Student: The target is a DUF6455 domain-containing protein from Rhodobacterales.

Target sequence: MTDARLKTHADLVDRMAAARGVDLQEAAMRAHLTPVDISDLVLNCVGCTKPDTCAQWLQAQQGTVSDTPSYCRNADAFAELAKTSD

Starting nanobody, numbered sequentially along its chain: QVQLVESGGGLVQAGGSLRLSCAASRYTSSDDPTAWFRRAPGKEREFVAAINDGRGRTYYADSVKGRFTISRDHAKNTVSLQMNSLRPEDTAVYYCAIIVFYAGLSPIGIREYWGQGTRVTVSA

The two are predicted to dock like this:
């Protein structure tokens, strides 16, 4: 039994990372992400009040982007992850 | 297998306080966060608070921020939710959950282990 909000925000985190050029699966395999890091990304995102706006923004993006929307609580985390990615 | 038991629910007047506890039947991974959710009559379950065990980082829904405090007692392997300044709209069944996240799938995989719930009723 999975909470719909947790599932929604986990999806947004994954999609936002991809938009920033970060493959979370590969980063975790390379030990650039720990299980705690992943839980922090999702739990921080759950606090966001704009999930629909975020989803619409992501749907409109083509290719990778240099910045997340200003309201993204994970902006700094994704910036750090982007620096360690190829 | 993980079994979660909530306690501390009851009837309280508006403005009062309650402390909920969540005990696990065995140690879980220290990396797995514990969260509280609630379901009010006629509404969907909503997020209340979470604690990520790694550095004790906490997260709160806006509706409870400043009034509720989540904490963990590592010695007792319990997570507590201190609820102050209670309002009638806080009336709900409160559930604790342990949440496991996986990065091996896209999107991020989630596994949740839920307790049975404890009822909180806040009278006007």
């Amino acid at each position: 039994m999975t909470d719909a909000r947790l599932k929604t925000h986990a999806d947004l985190v994954d999609r936002m990372a991809a938009a920033r050029g970060v493959d979370l699966q590969e980063a975790a395999m390379r030990a650039h992400l720990t299980p705690v890091d992943i839980s922090d990304l999702v739990l921080n995102c759950v606090g966001c009040t704009k999930p629909d706006t975020c989803a619409q923004w992501l749907q409109a993006q083509q290719g990778t982007v240099s910045d997340t929307p200003s309201y993204c609580r994970n902006a700094d985390a994704f910036a750090e992850l982007a620096k360690t990615s190829d | 297998q993980v079994q979660l038991v909530e306690s501390g629910g009851g009837l309280v007047q508006a403005g009062g306080s309650l402390r909920l506890s969540c005990a696990a039947s065995r140690y879980t991974s220290s990396d797995d966060p514990t969260a509280w959710f609630r379901r009010a009559p006629g509404k969907e379950r909503e997020f209340v608070a979470a604690i990520n065990d790694g550095r004790g980082r906490t997260y709160y829904a806006d509706s409870v921020k400043g009034r509720f405090t989540i904490s963990r007692d590592h010695a007792k392997n319990t997570v507590s939710l201190q609820m102050n300044s209670l309002r009638p709209e806080d009336t709900a069944v409160y559930y604790c959950a342990i949440i496991v996240f996986y990065a091996g799938l896209s999107p991020i995989g989630i596994r949740e282990y839920w307790g049975q719930g404890t009822r909180v009723t806040v009278s006007a």

Tutor: None of these binders has been made or tested; both their structures and their binding effects are predictions.

Student: Is predicted binding increased, decreased or unchanged by the binder substitution P33->L?

Tutor: Decreased. In CDR1, P33 rests against target S39 and L43, while leucine keeps only L43. Binder I110 picks up target K7, but CDR2 loses contacts with target D40, L43 and N44. Compact, rigid proline probably helps that neighbouring loop sit properly. The starting design remains the parent, the best so far.

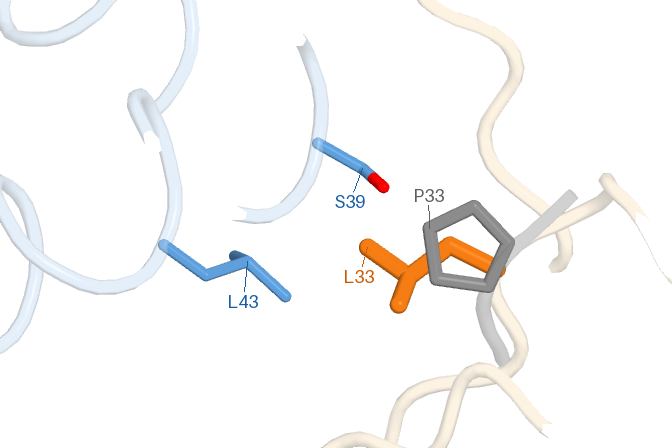
P33->L beside target S39 and L43, with the old side chain gray, the new one orange and target residues blue. Here and below, any dashes link polar atoms that lie close in one sampled model; the text goes by what most predictions agree on, which may be fewer bonds.

Student: Do G54->L, Y59->G, I99->S and I110->V together compromise recognition of the target?

Tutor: Yes, predicted recognition is severely compromised, with no reliable bound arrangement. In the parent, G54 grazes target V36, Y59 engages target D40, L43 and N44, and both isoleucines touch target L6. Shrinking three of these side chains plausibly removes too much packing, but no single substitution can be blamed.

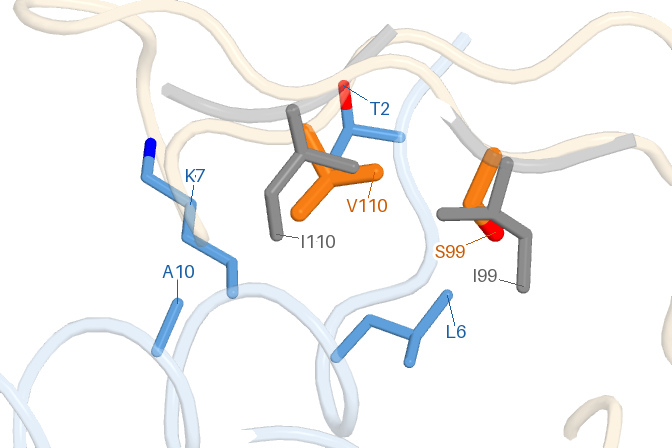
I110->V and I99->S, laid onto the parent's pose, with target T2, L6, K7 and A10.

Student: Does Y59->V compromise binding relative to the parent?

Tutor: No, it is predicted to roughly match it. Valine at this CDR2 position gives up tyrosine's hydrogen bond to target D40 but still lies against target L43 and N44, suggesting that the bond is dispensable. A tie leaves the parent in place.

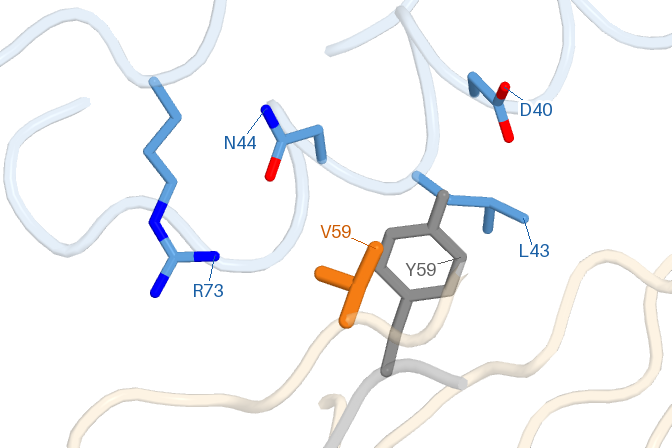
Y59->V with target D40, L43, N44 and R73.

Student: How would you classify the effect of Y59->Q on binding?

Tutor: Essentially unchanged in the prediction. Glutamine also keeps target L43 and N44 without bonding to D40. Elsewhere, binder N52 gains a hydrogen bond to the backbone of target V36, while binder D31 and F37 lose some packing. Position 59 apparently does not need a ring.

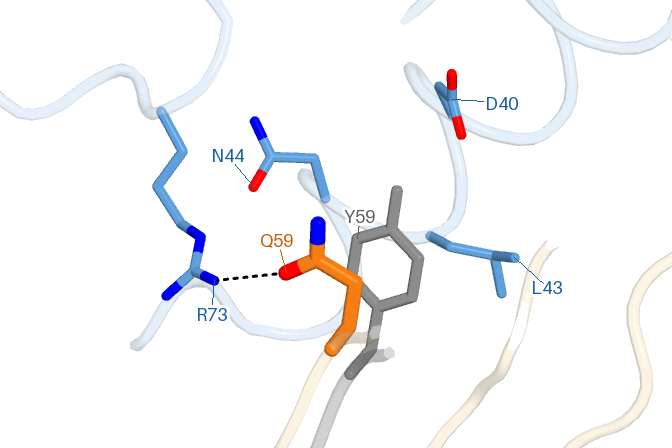
Y59->Q with target D40, L43, N44 and R73.

Student: Does S106->N compromise recognition?

Tutor: No, predicted recognition is about the same. S106 in CDR3 hydrogen-bonds to target D14, whereas asparagine only brushes target D14 and Q25. Water competes for exposed polar groups, which may explain why the bond is worth so little.

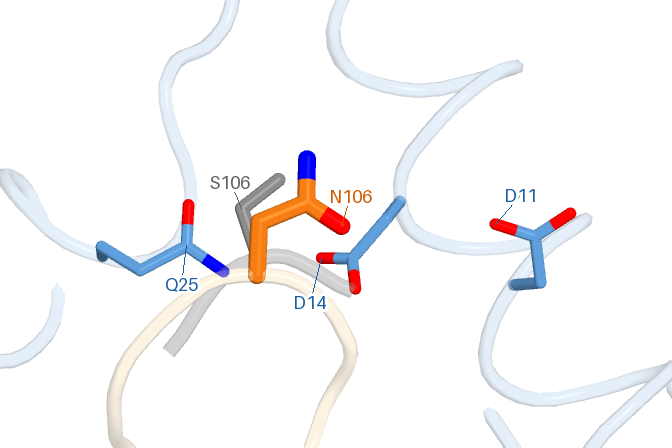
S106->N with target D11, D14 and Q25.

Student: Does F101->Y weaken binding relative to the parent?

Tutor: Yes, the predicted loss is large, and the complex cannot be modelled with confidence. F101 in CDR3 nestles against I38, S39 and V42 on a target helix. Tyrosine adds only a hydroxyl, so a likely cost is fitting that polar group into a mostly nonpolar patch.

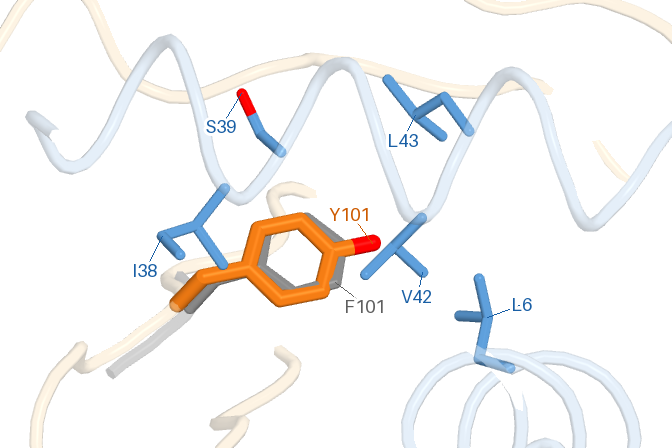
F101->Y with target L6, I38, S39, V42 and L43.

Student: Does I110->V alone increase binding, decrease it or leave it unchanged?

Tutor: Computed binding is about unchanged. I110 in CDR3 touches target L6 and A10; valine, one carbon smaller, retains L6. This suggests that the earlier four-substitution design suffered from its other changes, or from their combination.

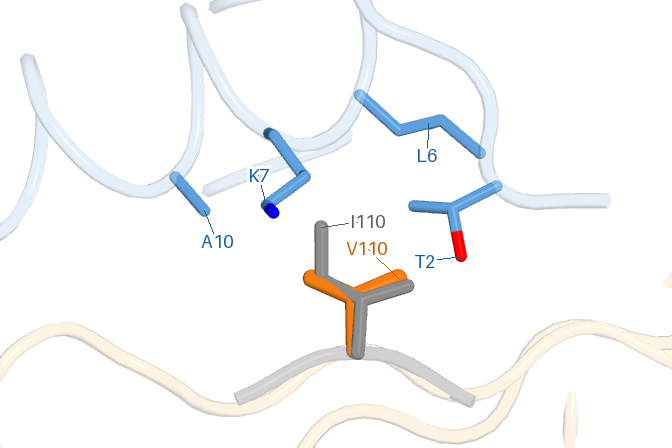
I110->V with target T2, L6, K7 and A10.

Student: Does I99->H compromise recognition of the target?

Tutor: Yes, predicted recognition falls sharply, leaving no trustworthy pose to inspect. I99 in CDR3 makes a hydrophobic contact with target L6. Histidine's flat, polar ring is probably a poor replacement for a branched hydrocarbon against that leucine.

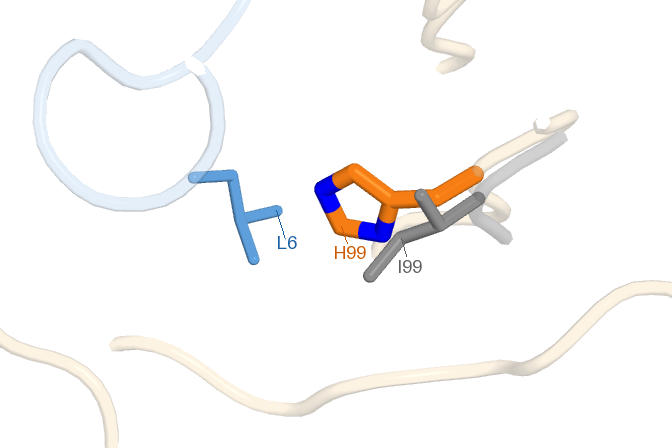
I99->H with target L6.

Student: Do N52->L, I99->W, P107->K and I110->Q compromise binding relative to the parent?

Tutor: Yes, expected binding is far worse, and the binder's placement is uncertain. In the parent, N52 hydrogen-bonds to target S39 and D40, P107 touches target D11, and the isoleucines cover target L6. Leucine cannot make those bonds, tryptophan adds bulk, lysine adds charge and glutamine adds polarity, but their effects cannot be separated.

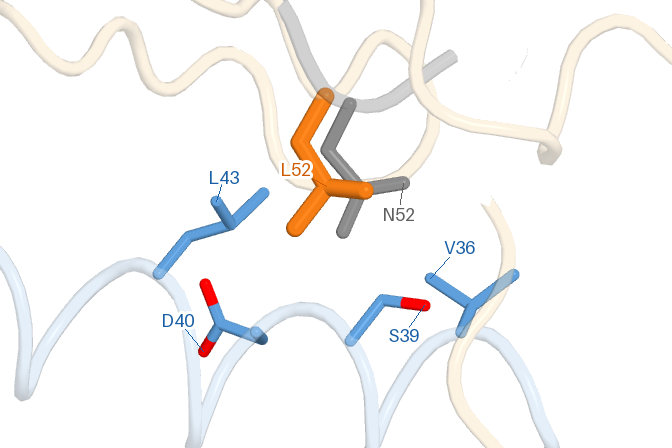
N52->L with target V36, S39, D40 and L43.

Student: How would you classify the effect of P107->H?

Tutor: Predicted binding is increased, and this design becomes the parent. Proline's contact with target D11 gives way to a light touch on target D14 and Q25. The gains lie elsewhere: binder R45 forms a salt bridge with target D3, binder R57 hydrogen-bonds to target N44, and the backbone of binder I108 bonds to target D14. Binder N52 does lose its bond to target D40. Removing proline's constraint may let CDR3 settle differently.

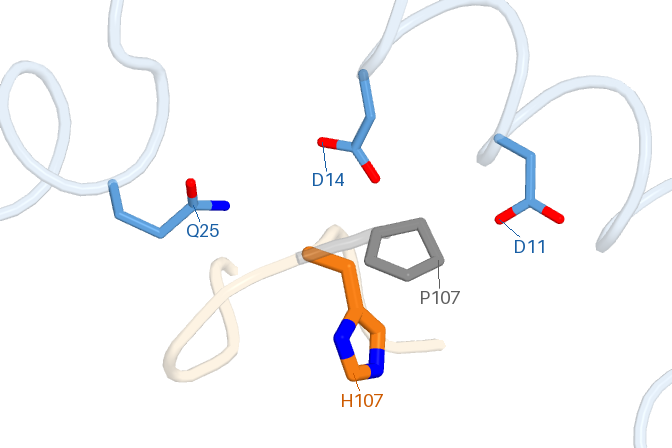
P107->H with target D11, D14 and Q25.

Student: Does E112->D compromise recognition?

Tutor: No, predicted recognition improves, and the substitution is carried forward. The shorter CDR3 side chain keeps target T2 and the hydrogen bond to the backbone of target D3, while shedding packing against D3 and L6. Binder R55 gains a salt bridge with target D40. A shift in seating may be responsible, since the local contacts alone do not explain the gain.

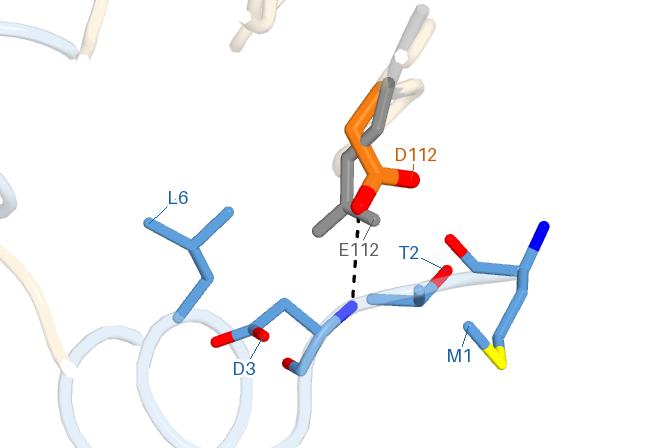
E112->D with target M1, T2, D3 and L6.

Student: Does I110->Y compromise binding relative to this parent?

Tutor: Yes, it is predicted to bind less well. Isoleucine lies against target T2, L6 and A10. Tyrosine contacts target L6 and K7 and hydrogen-bonds to the backbone at D3 and K7, but binder D112 loses its hold on target T2 and D3. Since valine is tolerated earlier, the larger ring may be crowding its neighbour.

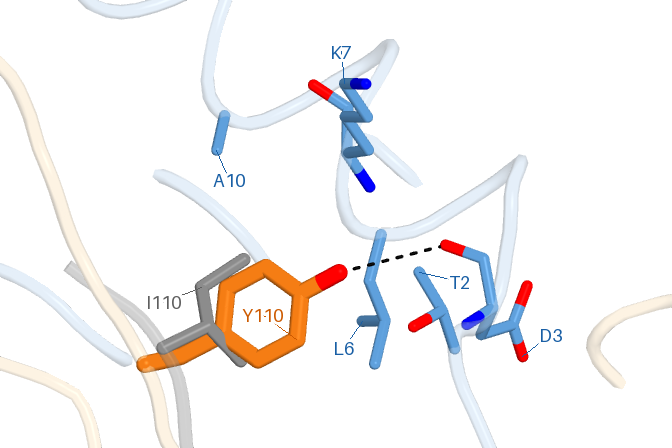
I110->Y with target T2, D3, L6, K7 and A10.

Student: Taken together, do T34->M, A103->L, S106->G and G109->E increase binding, decrease it or leave it unchanged?

Tutor: They increase predicted binding, and all four enter the parent. In CDR3, A103 only skims target A28 and I38, whereas leucine packs against the hydrophobic target residues L24 and I38. Binder position 106 remains marginal, and 34 and 109 make no lasting contact before or after. Binder N52 gains hydrogen bonds to target D40 and the V36 backbone, while binder R55, R57 and F101 give up some contact. Leucine is a plausible contributor, but this design does not isolate it.

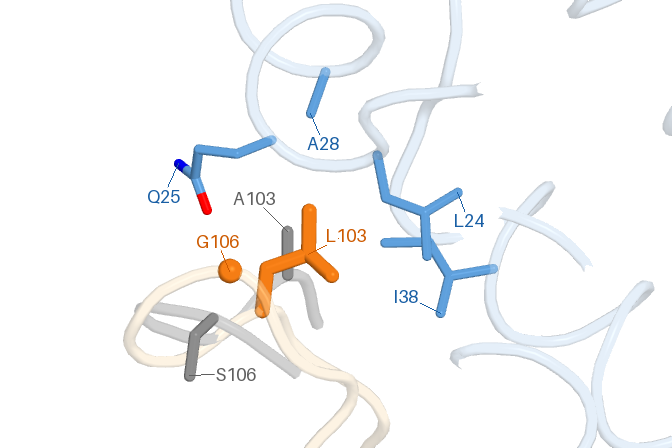
A103->L and S106->G with target L24, Q25, A28 and I38.

Student: Do Y59->N, F101->Y, I108->F and I110->F compromise recognition?

Tutor: Yes, predicted recognition is much worse, despite some new contacts. Binder I108 reaches target A10, V13, D14, L24, I38 and V42; phenylalanine sits toward L24, Q25, A28 and I38, without the backbone bond to D14. Binder Y101 spreads toward target A10, P35 and I38 but leaves L43, and binder F110 trades target A10 for K7. Binder N59 bonds to target R73 and the L43 backbone instead of D40, which also loses its salt bridge with binder R55. The added bulk may distort CDR3's fit, though the blame cannot be apportioned.

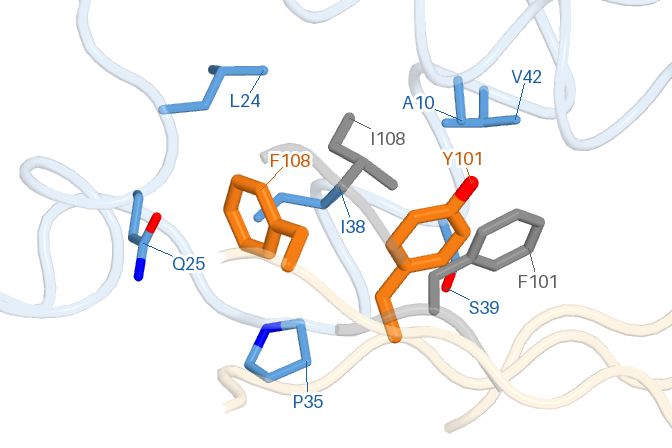
I108->F and F101->Y with target A10, L24, Q25, P35, I38, S39 and V42.

Student: Does L103->T compromise binding relative to the parent?

Tutor: Yes, modelled binding is weaker. The smaller, more polar threonine touches target Q25 in place of L24 and I38. This single substitution supports the idea that leucine's hydrophobic reach matters, so L103 stays.

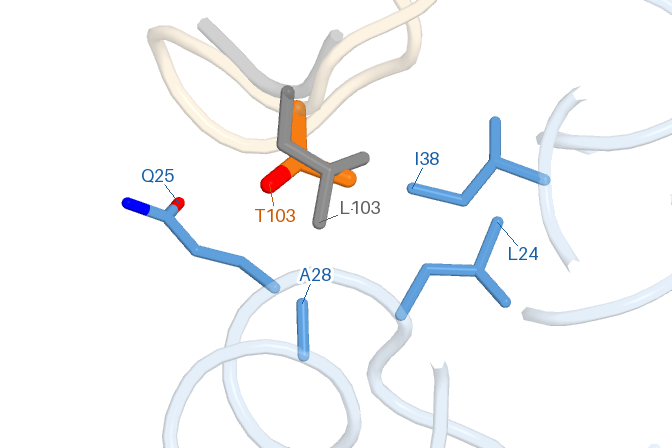
L103->T with target L24, Q25, A28 and I38.

Student: Is binding increased, decreased or unchanged by T58->L?

Tutor: It is predicted to be roughly unchanged. Neither residue at this CDR2 position makes a consistent contact with the target, which probably explains the indifference. The parent keeps threonine.

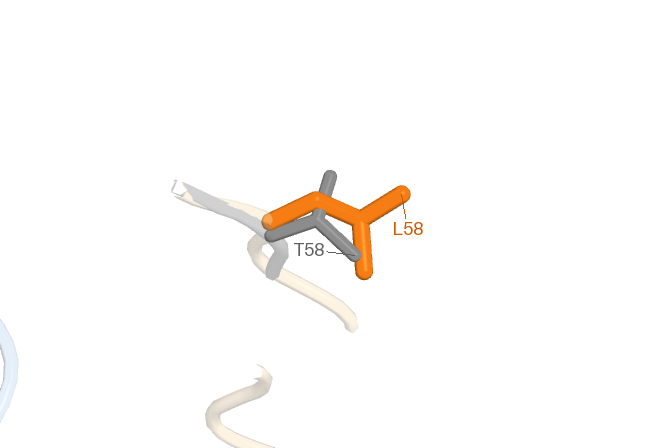
T58->L, with no target residue close enough to be drawn.

Student: Does N52->P compromise recognition of the target?

Tutor: Yes, predicted recognition is compromised. N52 in CDR2 hydrogen-bonds to target D40 and the V36 backbone, while proline merely grazes target S39, D40 and L43. Binder R55 also loses its salt bridges with target D37 and D40. Proline lacks the side-chain amide and may reshape the loop as well, so asparagine stays.

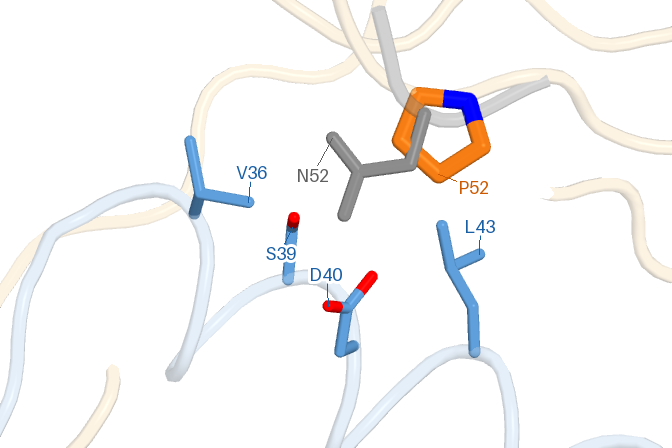
N52->P with target V36, S39, D40 and L43.

Student: Which design is best overall?

Tutor: The one carrying T34->M, A103->L, S106->G, P107->H, G109->E and E112->D. It is predicted to bind far better than the starting nanobody, and its interface is modelled with confidence.

Its sequence is: QVQLVESGGGLVQAGGSLRLSCAASRYTSSDDPMAWFRRAPGKEREFVAAINDGRGRTYYADSVKGRFTISRDHAKNTVSLQMNSLRPEDTAVYYCAIIVFYLGLGHIEIRDYWGQGTRVTVSA

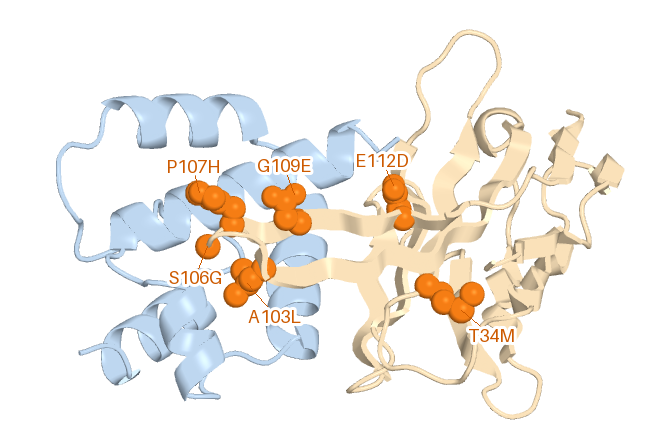
The whole final complex, with the target pale blue, the binder pale orange and side chains that differ from the start as orange spheres.

Student: So what does this target want from a binder?

Tutor: The predictions favor a closely fitted hydrophobic CDR3 against the target's helices. That means aliphatic residues at binder 99 and 110 against target L6, phenylalanine at 101 against target S39, V42 and L43, and leucine at 103 against target L24 and I38. Binder I108 spans the patch from target A10 to V42, although it is never varied alone.

Around that core, they favor polar partners for the target's acidic residues: binder N52 for target D40, binder R55 for target D37 and D40, and framework R45 for target D3. They also prefer proline at binder 33, histidine over proline at 107, and aspartate over glutamate at 112. Binder positions 58, 59 and 106 tolerate the single substitutions tried.

The predictions argue against polar groups at binder 99, 101 and 103, a bulky tyrosine at 110, and proline at 52. An extra hydrogen bond is not expected to help if it costs the fit of the residues around it.